The target was a SET domain-containing protein from a Gemmatimonadota bacterium: MFLIPTYVGPSAIHGYGVFTAVPIAANTVIWQFVEGVDLRLSEGDLLAVPPQIRAPLRSYCYREESGAYVLCGDNAKFMNHSVRPSCDDDGVATVVPRDLPVGAELTCDYRAFDYDTINGRGEWFTATAAR

The starting design was a 75-residue minibinder: QPPPLSRRELERKLQELIELYERGDQEAFYRLKARAIQAGEYELAVEVYDYLARRYPDDIAFAAFKDVFRRRAQQ

Predicted complex (target, then binder):
Amino acid sequence: MFLIPTYVGPSAIHGYGVFTAVPIAANTVIWQFVEGVDLRLSEGDLLAVPPQIRAPLRSYCYREESGAYVLCGDNAKFMNHSVRPSCDDDGVATVVPRDLPVGAELTCDYRAFDYDTINGRGEWFTATAAR
Amino acid sequence: QPPPLSRRELERKLQELIELYERGDQEAFYRLKARAIQAGEYELAVEVYDYLARRYPDDIAFAAFKDVFRRRAQQ
Repeated sequence: MFLIPTYVGPSAIHGYGVFTAVPIAANTVIWQFVEGVDLRLSEGDLLAVPPQIRAPLRSYCYREESGAYVLCGDNAKFMNHSVRPSCDDDGVATVVPRDLPVGAELTCDYRAFDYDTINGRGEWFTATAAR
Repeated sequence: QPPPLSRRELERKLQELIELYERGDQEAFYRLKARAIQAGEYELAVEVYDYLARRYPDDIAFAAFKDVFRRRAQQ
């Protein structure tokens, strides 16, 4: 769940992205997992959705070491990958390491937290790493 | 496991969540929805995501959340 106000808009990176509605001071925690906002999905959960939305839905998820798919339930699911991200992730929370102005795009490096990306096996690793 | 919500209680909670969403109170909306889901109120979650999927038909995630909670409500 985002802990600061955000909005979704057109991204210079890809499609839609997430932007801060407020200035953010350096070392601010801006996101953490909240049960019921964010979901852990089993592979069975993904296989039960209609086939035509399964691959797009999986692309919104990141993967934990347990093998669970994490789907963010708020604007965080639109957060774009960057190799030079505006945010740092330590696997527990998302932190802004430097001051960000209003309207800055919030991006993260999926290699910092996504289990399949860390191990070089994730579908989104191969798709998003080209950026 | 908690008893299912009455139809009246379900409709009241759904209306409260829709009003929070419509006025842009993002934190209150997400926290109230989270408490309901943590309490096992999956039928309410289905109705919330049905509302969102109708309002934002291009966001496939809402339809997917609806399907997940529909299955959990049927357990």

The site had a hydrophobic centre, formed by the target's Leu39, Leu41 and Leu71 on strands and Ile53 and Leu57 in a helical stretch, with charged Asp45 and Lys77 alongside. The binder laid helix 4 across this surface, while its helix 2 met target loops around Met1, Glu35 to Val37, and Asp74. Every structure and verdict on binding here came from prediction, and none was measured.

The first mutant was Y30N/V68I. In the binder, Tyr30 of helix 2 had rested on the target's Val37, Gly73 and Asp74, and Val68 of helix 4 on its Leu41. The pair was predicted to be advantageous and became the running best. Asn30 lay against target Met1 and Val37, Ile68 reached Asp45 as well as Leu41, and binder Lys33 lost its hydrogen bond to the backbone of target Gly36. Isoleucine's extra carbon may have improved the packing, but the edits could not be credited separately.

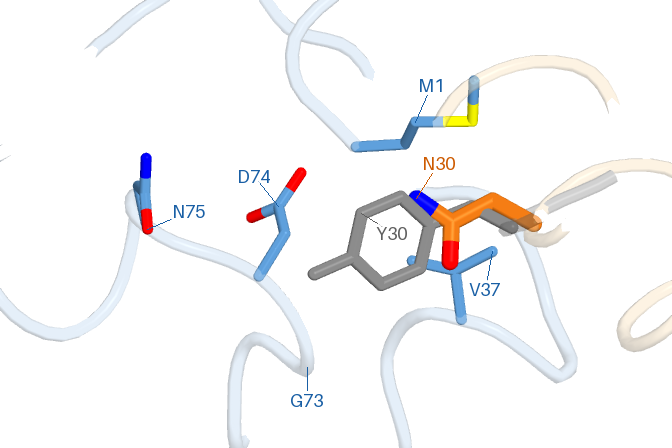
Y30N beside target Met1, Val37, Gly73 and Asp74, with the old side chain gray, the new one orange and target residues blue. The close-ups each come from a single predicted structure, whose polar contacts are dashed; the description keeps to bonds found in a majority of the models.

D59Q changed a binder loop aspartate that formed a salt bridge with target Lys77. This was predicted to be severely damaging, and the binder could no longer be placed reliably. Glutamine is polar but uncharged, so the design as it then stood probably depended on that charge to secure the start of helix 4.

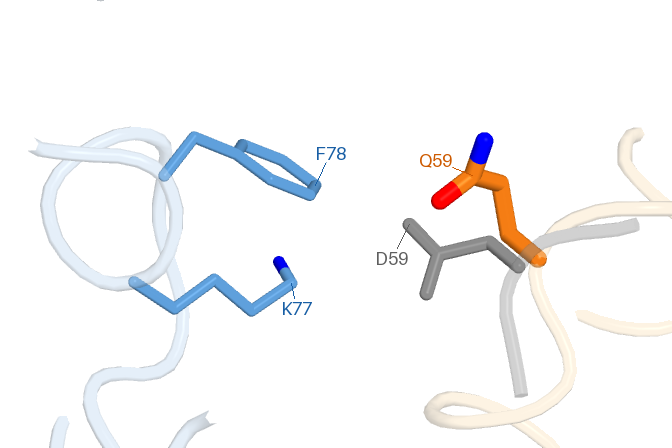
D59Q, overlaid on the earlier design's pose, near target Lys77 and Phe78.

A64S added a hydroxyl to binder Ala64, which sat in helix 4 against target Val49 and Leu57. The computed effect was very damaging, leaving no dependable binding mode. A hydroxyl among aliphatic side chains would give up water without finding a hydrogen-bond partner, and there may also have been little room for it.

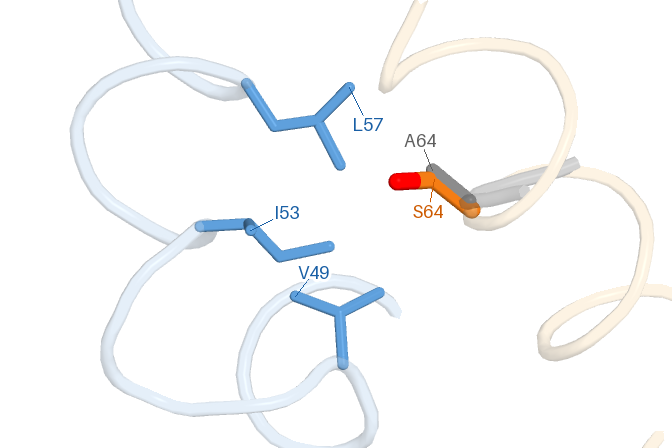
A64S with target Val49, Ile53 and Leu57.

E27W/A64L enlarged the same alanine together with binder Glu27, a helix 2 residue that only grazed target Met1. The prediction was again strongly damaging, with no convincing complex. Leucine suited the hydrophobic surroundings chemically, so its bulk was a plausible problem, although the tryptophan could also have been responsible.

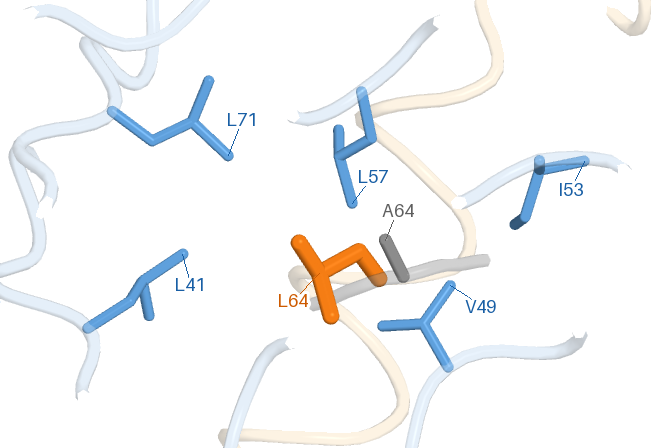
A64L among target Leu41, Val49, Ile53, Leu57 and Leu71.

In R31L, the binder's helix 2 arginine, which leaned on target Met1, became leucine. The edit was predicted to be tolerated, with no real gain, and was not kept. Leu31 touched the same methionine, suggesting that this contact had no need of a positive charge.

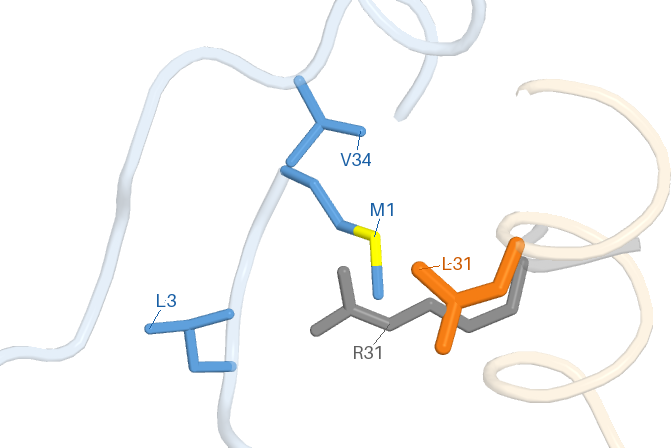
R31L near target Met1, Leu3 and Val34.

A64L/I68A redistributed bulk along binder helix 4, where Ala64 met target Val49 and Leu57, and Ile68 met Leu41 and Asp45. It came out as highly damaging in the prediction, and no trustworthy pose emerged. Shrinking a side chain one turn away evidently did not make Leu64 acceptable, though removing the isoleucine's packing may have carried its own cost.

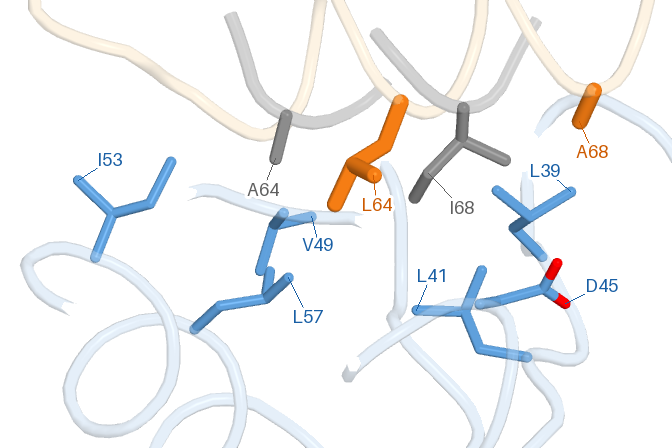
A64L/I68A facing target Leu39, Leu41, Asp45, Val49, Ile53 and Leu57.

N30Y/I37V restored the binder's original tyrosine in place of Asn30, which touched target Met1 and Val37, and shortened binder Ile37, which covered target Gly36. Predicted binding was essentially unchanged, so the running best stood. Tyr30 contacted target Met1, Val37 and Asp74, and the new valine still reached Gly36. Binder Lys33 regained its backbone hydrogen bond there, while binder Arg72 lost its salt bridge to target Asp45. That the tyrosine could return so easily hinted that V68I had supplied the earlier gain, though I37V clouded the comparison.

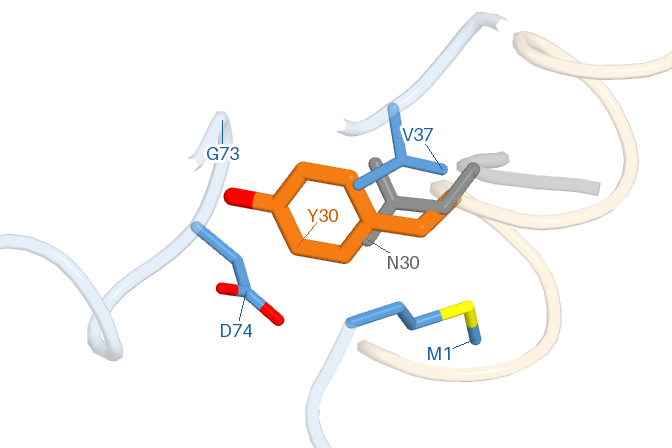
N30Y with target Met1, Val37, Gly73 and Asp74.

I68R/R72Y replaced binder Ile68, lying on target Leu41 and Asp45, and binder Arg72, paired with that aspartate. The combination was predicted to be severely damaging, and the binder found no reliable position. It probably suffered from bringing a charge toward the target's leucines while removing an established salt bridge.

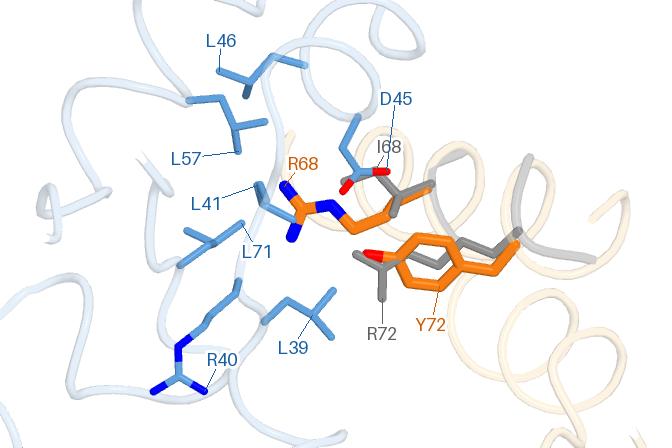
I68R/R72Y, overlaid on the earlier design's pose, near target Leu39, Arg40, Leu41 and Asp45.

A61F put an aromatic ring early in binder helix 4, where Ala61 had touched target Lys77. This edit was predicted to be highly advantageous and joined Y30N/V68I in the running best. Phe61 nestled among target Leu57, Tyr60, Leu71, Lys77 and Phe78, apparently filling a largely hydrophobic pocket that a methyl group could not. Binder Ile60 lost contact with target Tyr60, and the salt bridge from binder Asp59 to target Lys77 disappeared. That ion pair was therefore not indispensable, perhaps because the ring now anchored this end of the helix.

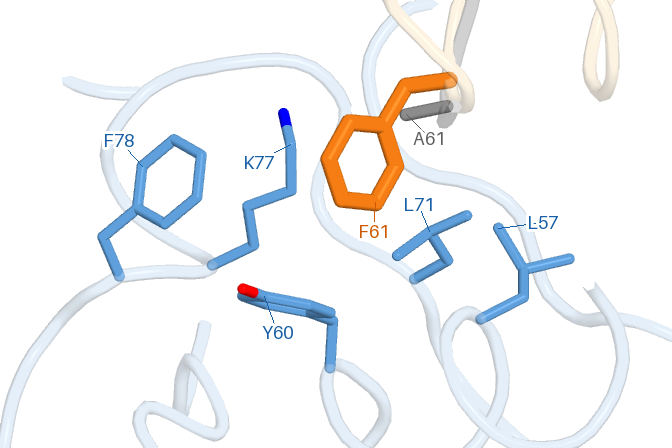
A61F among target Leu57, Tyr60, Leu71, Lys77 and Phe78.

K33Y/R71W introduced aromatics into both contacting helices. Binder Lys33 had only brushed target Gly36, whereas binder Arg71 lay over target Gly44 and Ala48, hydrogen-bonded to the Gly44 backbone and paired with Asp45. The mutant was tolerated in the prediction but did not displace the running best. Tyr33 met target Val37, and Trp71 covered Gly44, Asp45 and Ala48. Elsewhere, binder Gln26, Ile68 and Phe69 gained contacts with target Thr6, Leu39 and Gly36 respectively, while binder Asn30, Arg31 and Gln38 lost interactions with target Val37, Met1 and Glu35. The gains and losses may simply have cancelled.

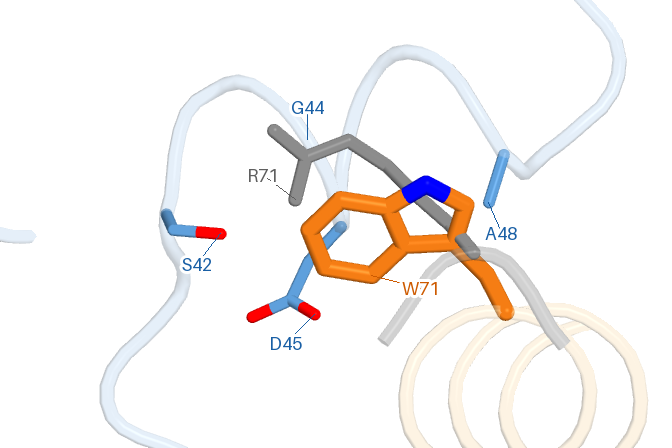
R71W beside target Ser42, Gly44, Asp45 and Ala48.

R71E reversed the charge of that binder arginine, the partner of target Asp45. The predicted effect was neutral, and the edit was not carried forward. Glu71 retained only the contact with target Ala48. The arginine's salt bridge and hydrogen bond thus seemed to contribute little overall, as often happens where water competes for polar groups.

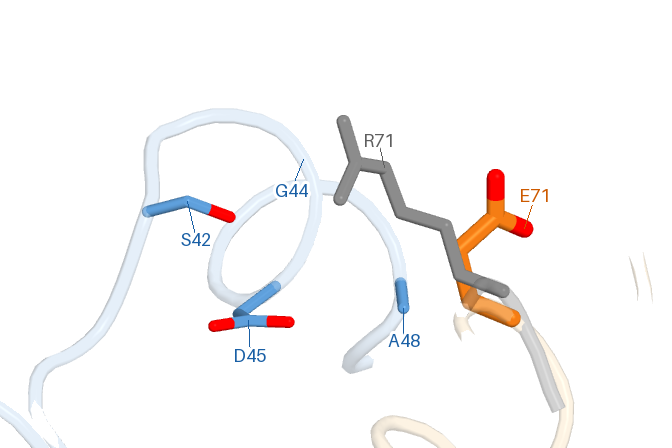
R71E with target Ser42, Gly44, Asp45 and Ala48.

E27L/R71Y changed binder Glu27, still at the fringe of target Met1, and binder Arg71, over target Gly44, Asp45 and Ala48. Together they were predicted to be advantageous, and both entered the running best. Leu27 reached target Leu3 and Ile4, Tyr71 lay along Gly44, Asp45 and Ala48, and binder Gln26 gained a hydrogen bond to the backbone of target Thr6. Since position 71 had accepted quite different side chains with little effect, the new hydrophobic contact near the target's N-terminus was the likelier contributor, but neither edit was tested alone.

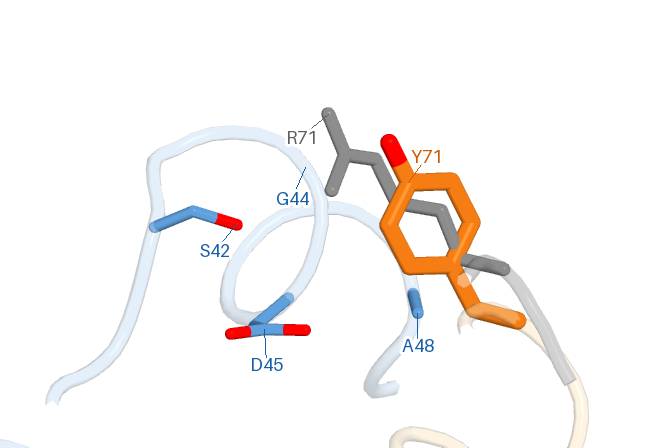
R71Y near target Ser42, Gly44, Asp45 and Ala48.

I68R/R72A returned to the later turns of helix 4. By now binder Ile68 touched target Leu39, Asp45 and Val49, and binder Arg72 formed salt bridges with target Glu35 and Asp45 and a hydrogen bond to the Arg40 backbone. The result was computed to be strongly damaging. Arg68 paired with Asp45 and lay on Leu39 and Leu41, but Ala72 made no consistent contact. Binder Phe61 and Ala64 both lost target Leu57, although binder Ile60 picked up Ile53. Relocating the arginine may have eased the helix off the hydrophobic centre, a loss that the replacement salt bridge did not repay.

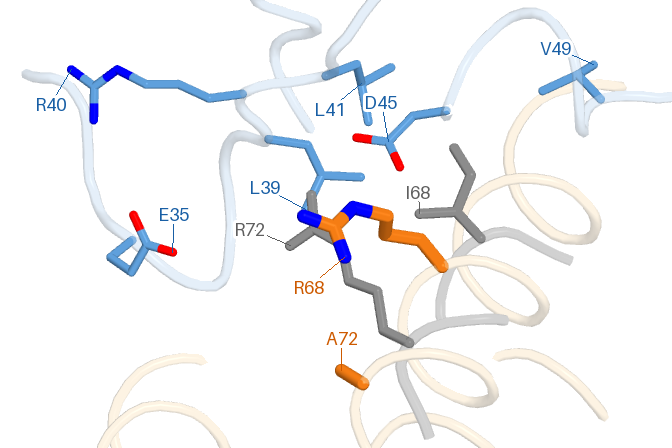
I68R/R72A with target Glu35, Leu39, Arg40, Leu41, Asp45 and Val49.

N30I/Y71N altered binder Asn30, next to target Met1 and Val37, and binder Tyr71, across target Gly44, Asp45 and Ala48. This mutant was predicted to be damaging. Ile30 held only Val37, and Asn71 only Ala48. Binder Gln26 and Leu27 let go of the target's N-terminal segment, while binder Ala34 and Ile68 gained contacts with target Gly36 and Leu41. A branched side chain at 30 might have shifted helix 2, but the reduced coverage at 71 could also have mattered.

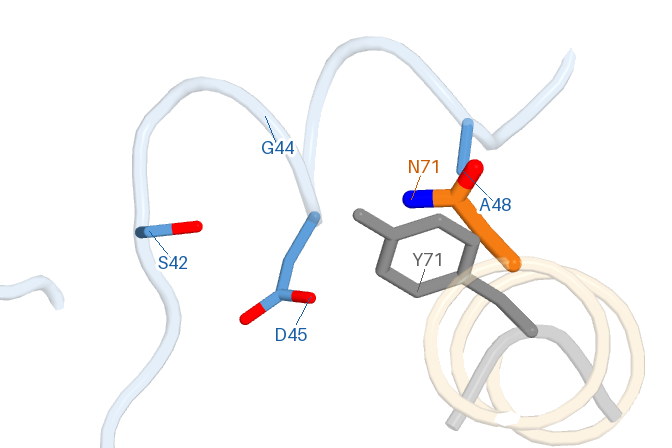
Y71N beside target Ser42, Gly44, Asp45 and Ala48.

R31A/A64G trimmed binder Arg31, on target Met1, and binder Ala64, on target Leu57. Prediction found the pair tolerated, and the running best stayed as it was. Ala31 scarcely reached Met1, Gly64 only skimmed Val49, Ile53 and Leu57, and binder Ile60 gained contact with target Ile53. Set beside the serine and leucine mutants, this suggested that position 64 needed to be small and free of polar groups more than it needed to make contact.

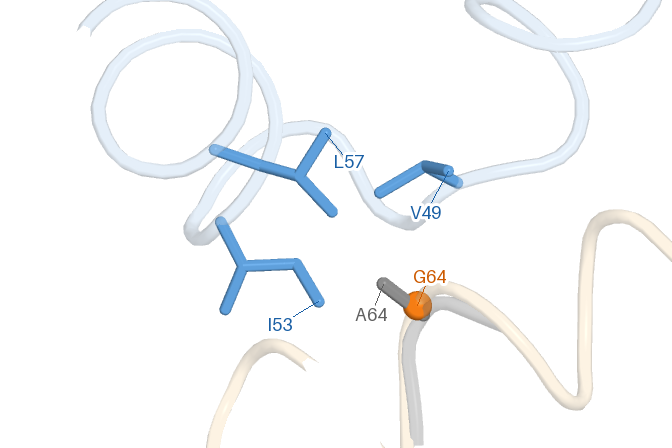
A64G with target Val49, Ile53 and Leu57.

A34T/F69A enlarged binder Ala34, in glancing contact with target Val34, Glu35 and Val37, and removed the ring of binder Phe69, which rested on target Leu39. The predicted outcome was damaging. Thr34 met target Val34, but Ala69 had no lasting partner, and binder Arg31 and Gln38 lost their hold on target Met1 and Glu35. Uncovering Leu39 was a reasonable explanation, though the threonine may also have disturbed the seating of helix 2.

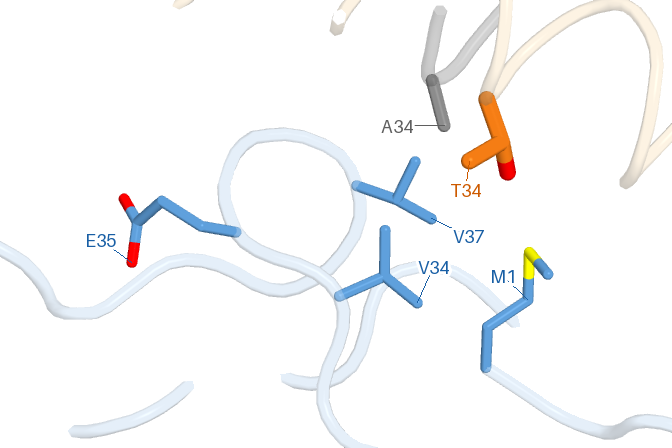
A34T near target Met1, Val34, Glu35 and Val37.

A34K/I60F changed that same lightly engaged alanine along with binder Ile60, which just reached target Ile53 and Pro56. These edits were also predicted to be damaging. Lys34 lay on target Val34 and Val37, and Phe60 on Pro56, Leu57 and Tyr60. Binder Asn30 exchanged its contact with target Val37 for a hydrogen bond to Asp74, binder Arg31 left Met1, and binder Gln38 lost its bond to the Glu35 backbone. The added packing did not explain the decline. Both mutants that enlarged position 34 shared those Arg31 and Gln38 losses, however, pointing tentatively to crowding under helix 2.

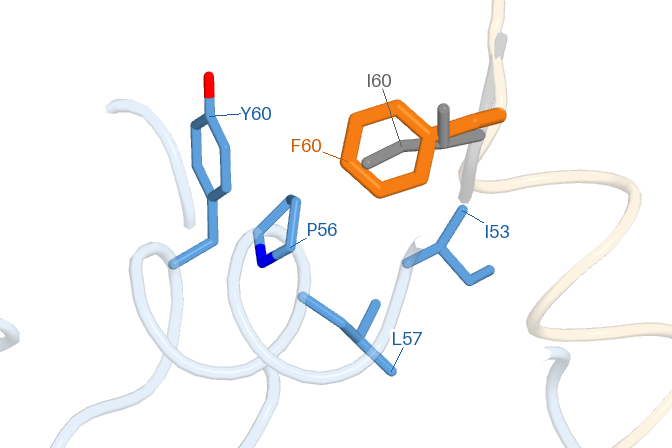
I60F with target Ile53, Pro56, Leu57 and Tyr60.

The best design overall carried E27L/Y30N/A61F/V68I/R71Y, had a confidently modelled interface, and was predicted to bind far better than the start: QPPPLSRRELERKLQELIELYERGDQLAFNRLKARAIQAGEYELAVEVYDYLARRYPDDIFFAAFKDIFRYRAQQ

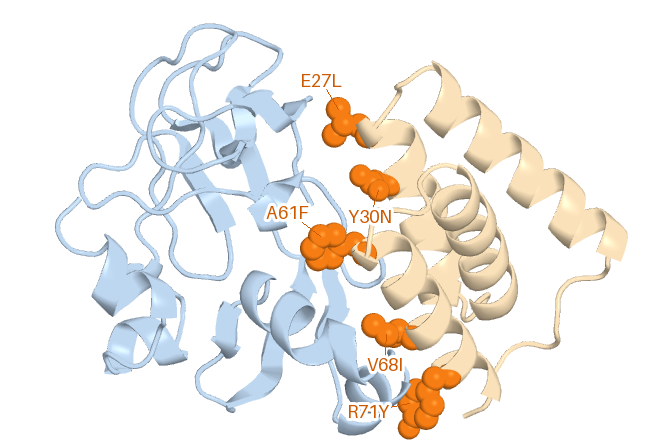
The whole final complex, with the target pale blue, the binder pale orange and side chains that differ from the start as orange spheres.

Against this target, the predictions favored a binder whose helix 4 fitted the hydrophobic centre closely. The clearest preference was for phenylalanine at binder position 61, in the pocket lined by target Leu57, Tyr60, Leu71, Lys77 and Phe78. The favored helix continued with alanine or glycine at 64, hydrophobic Phe65, Ile68 and Phe69 around target Leu39, and Arg72 pairing with target Glu35 and Asp45, although Phe65 was never varied and the last three changed only in paired edits. On helix 2, the favored arrangement had Leu27 against target Leu3 and Ile4, a small residue at 34, and Gln26 and Gln38 bonding to the target's backbone. Binder positions 31 and 71 were comparatively permissive, with tyrosine at 71 in the best design. The predictions argued against a polar or bulky residue at 64, moving the arginine from 72 to 68, and neutralizing Asp59, at least without Phe61. With less certainty, they also disfavored enlarging position 34 or removing the ring at 69.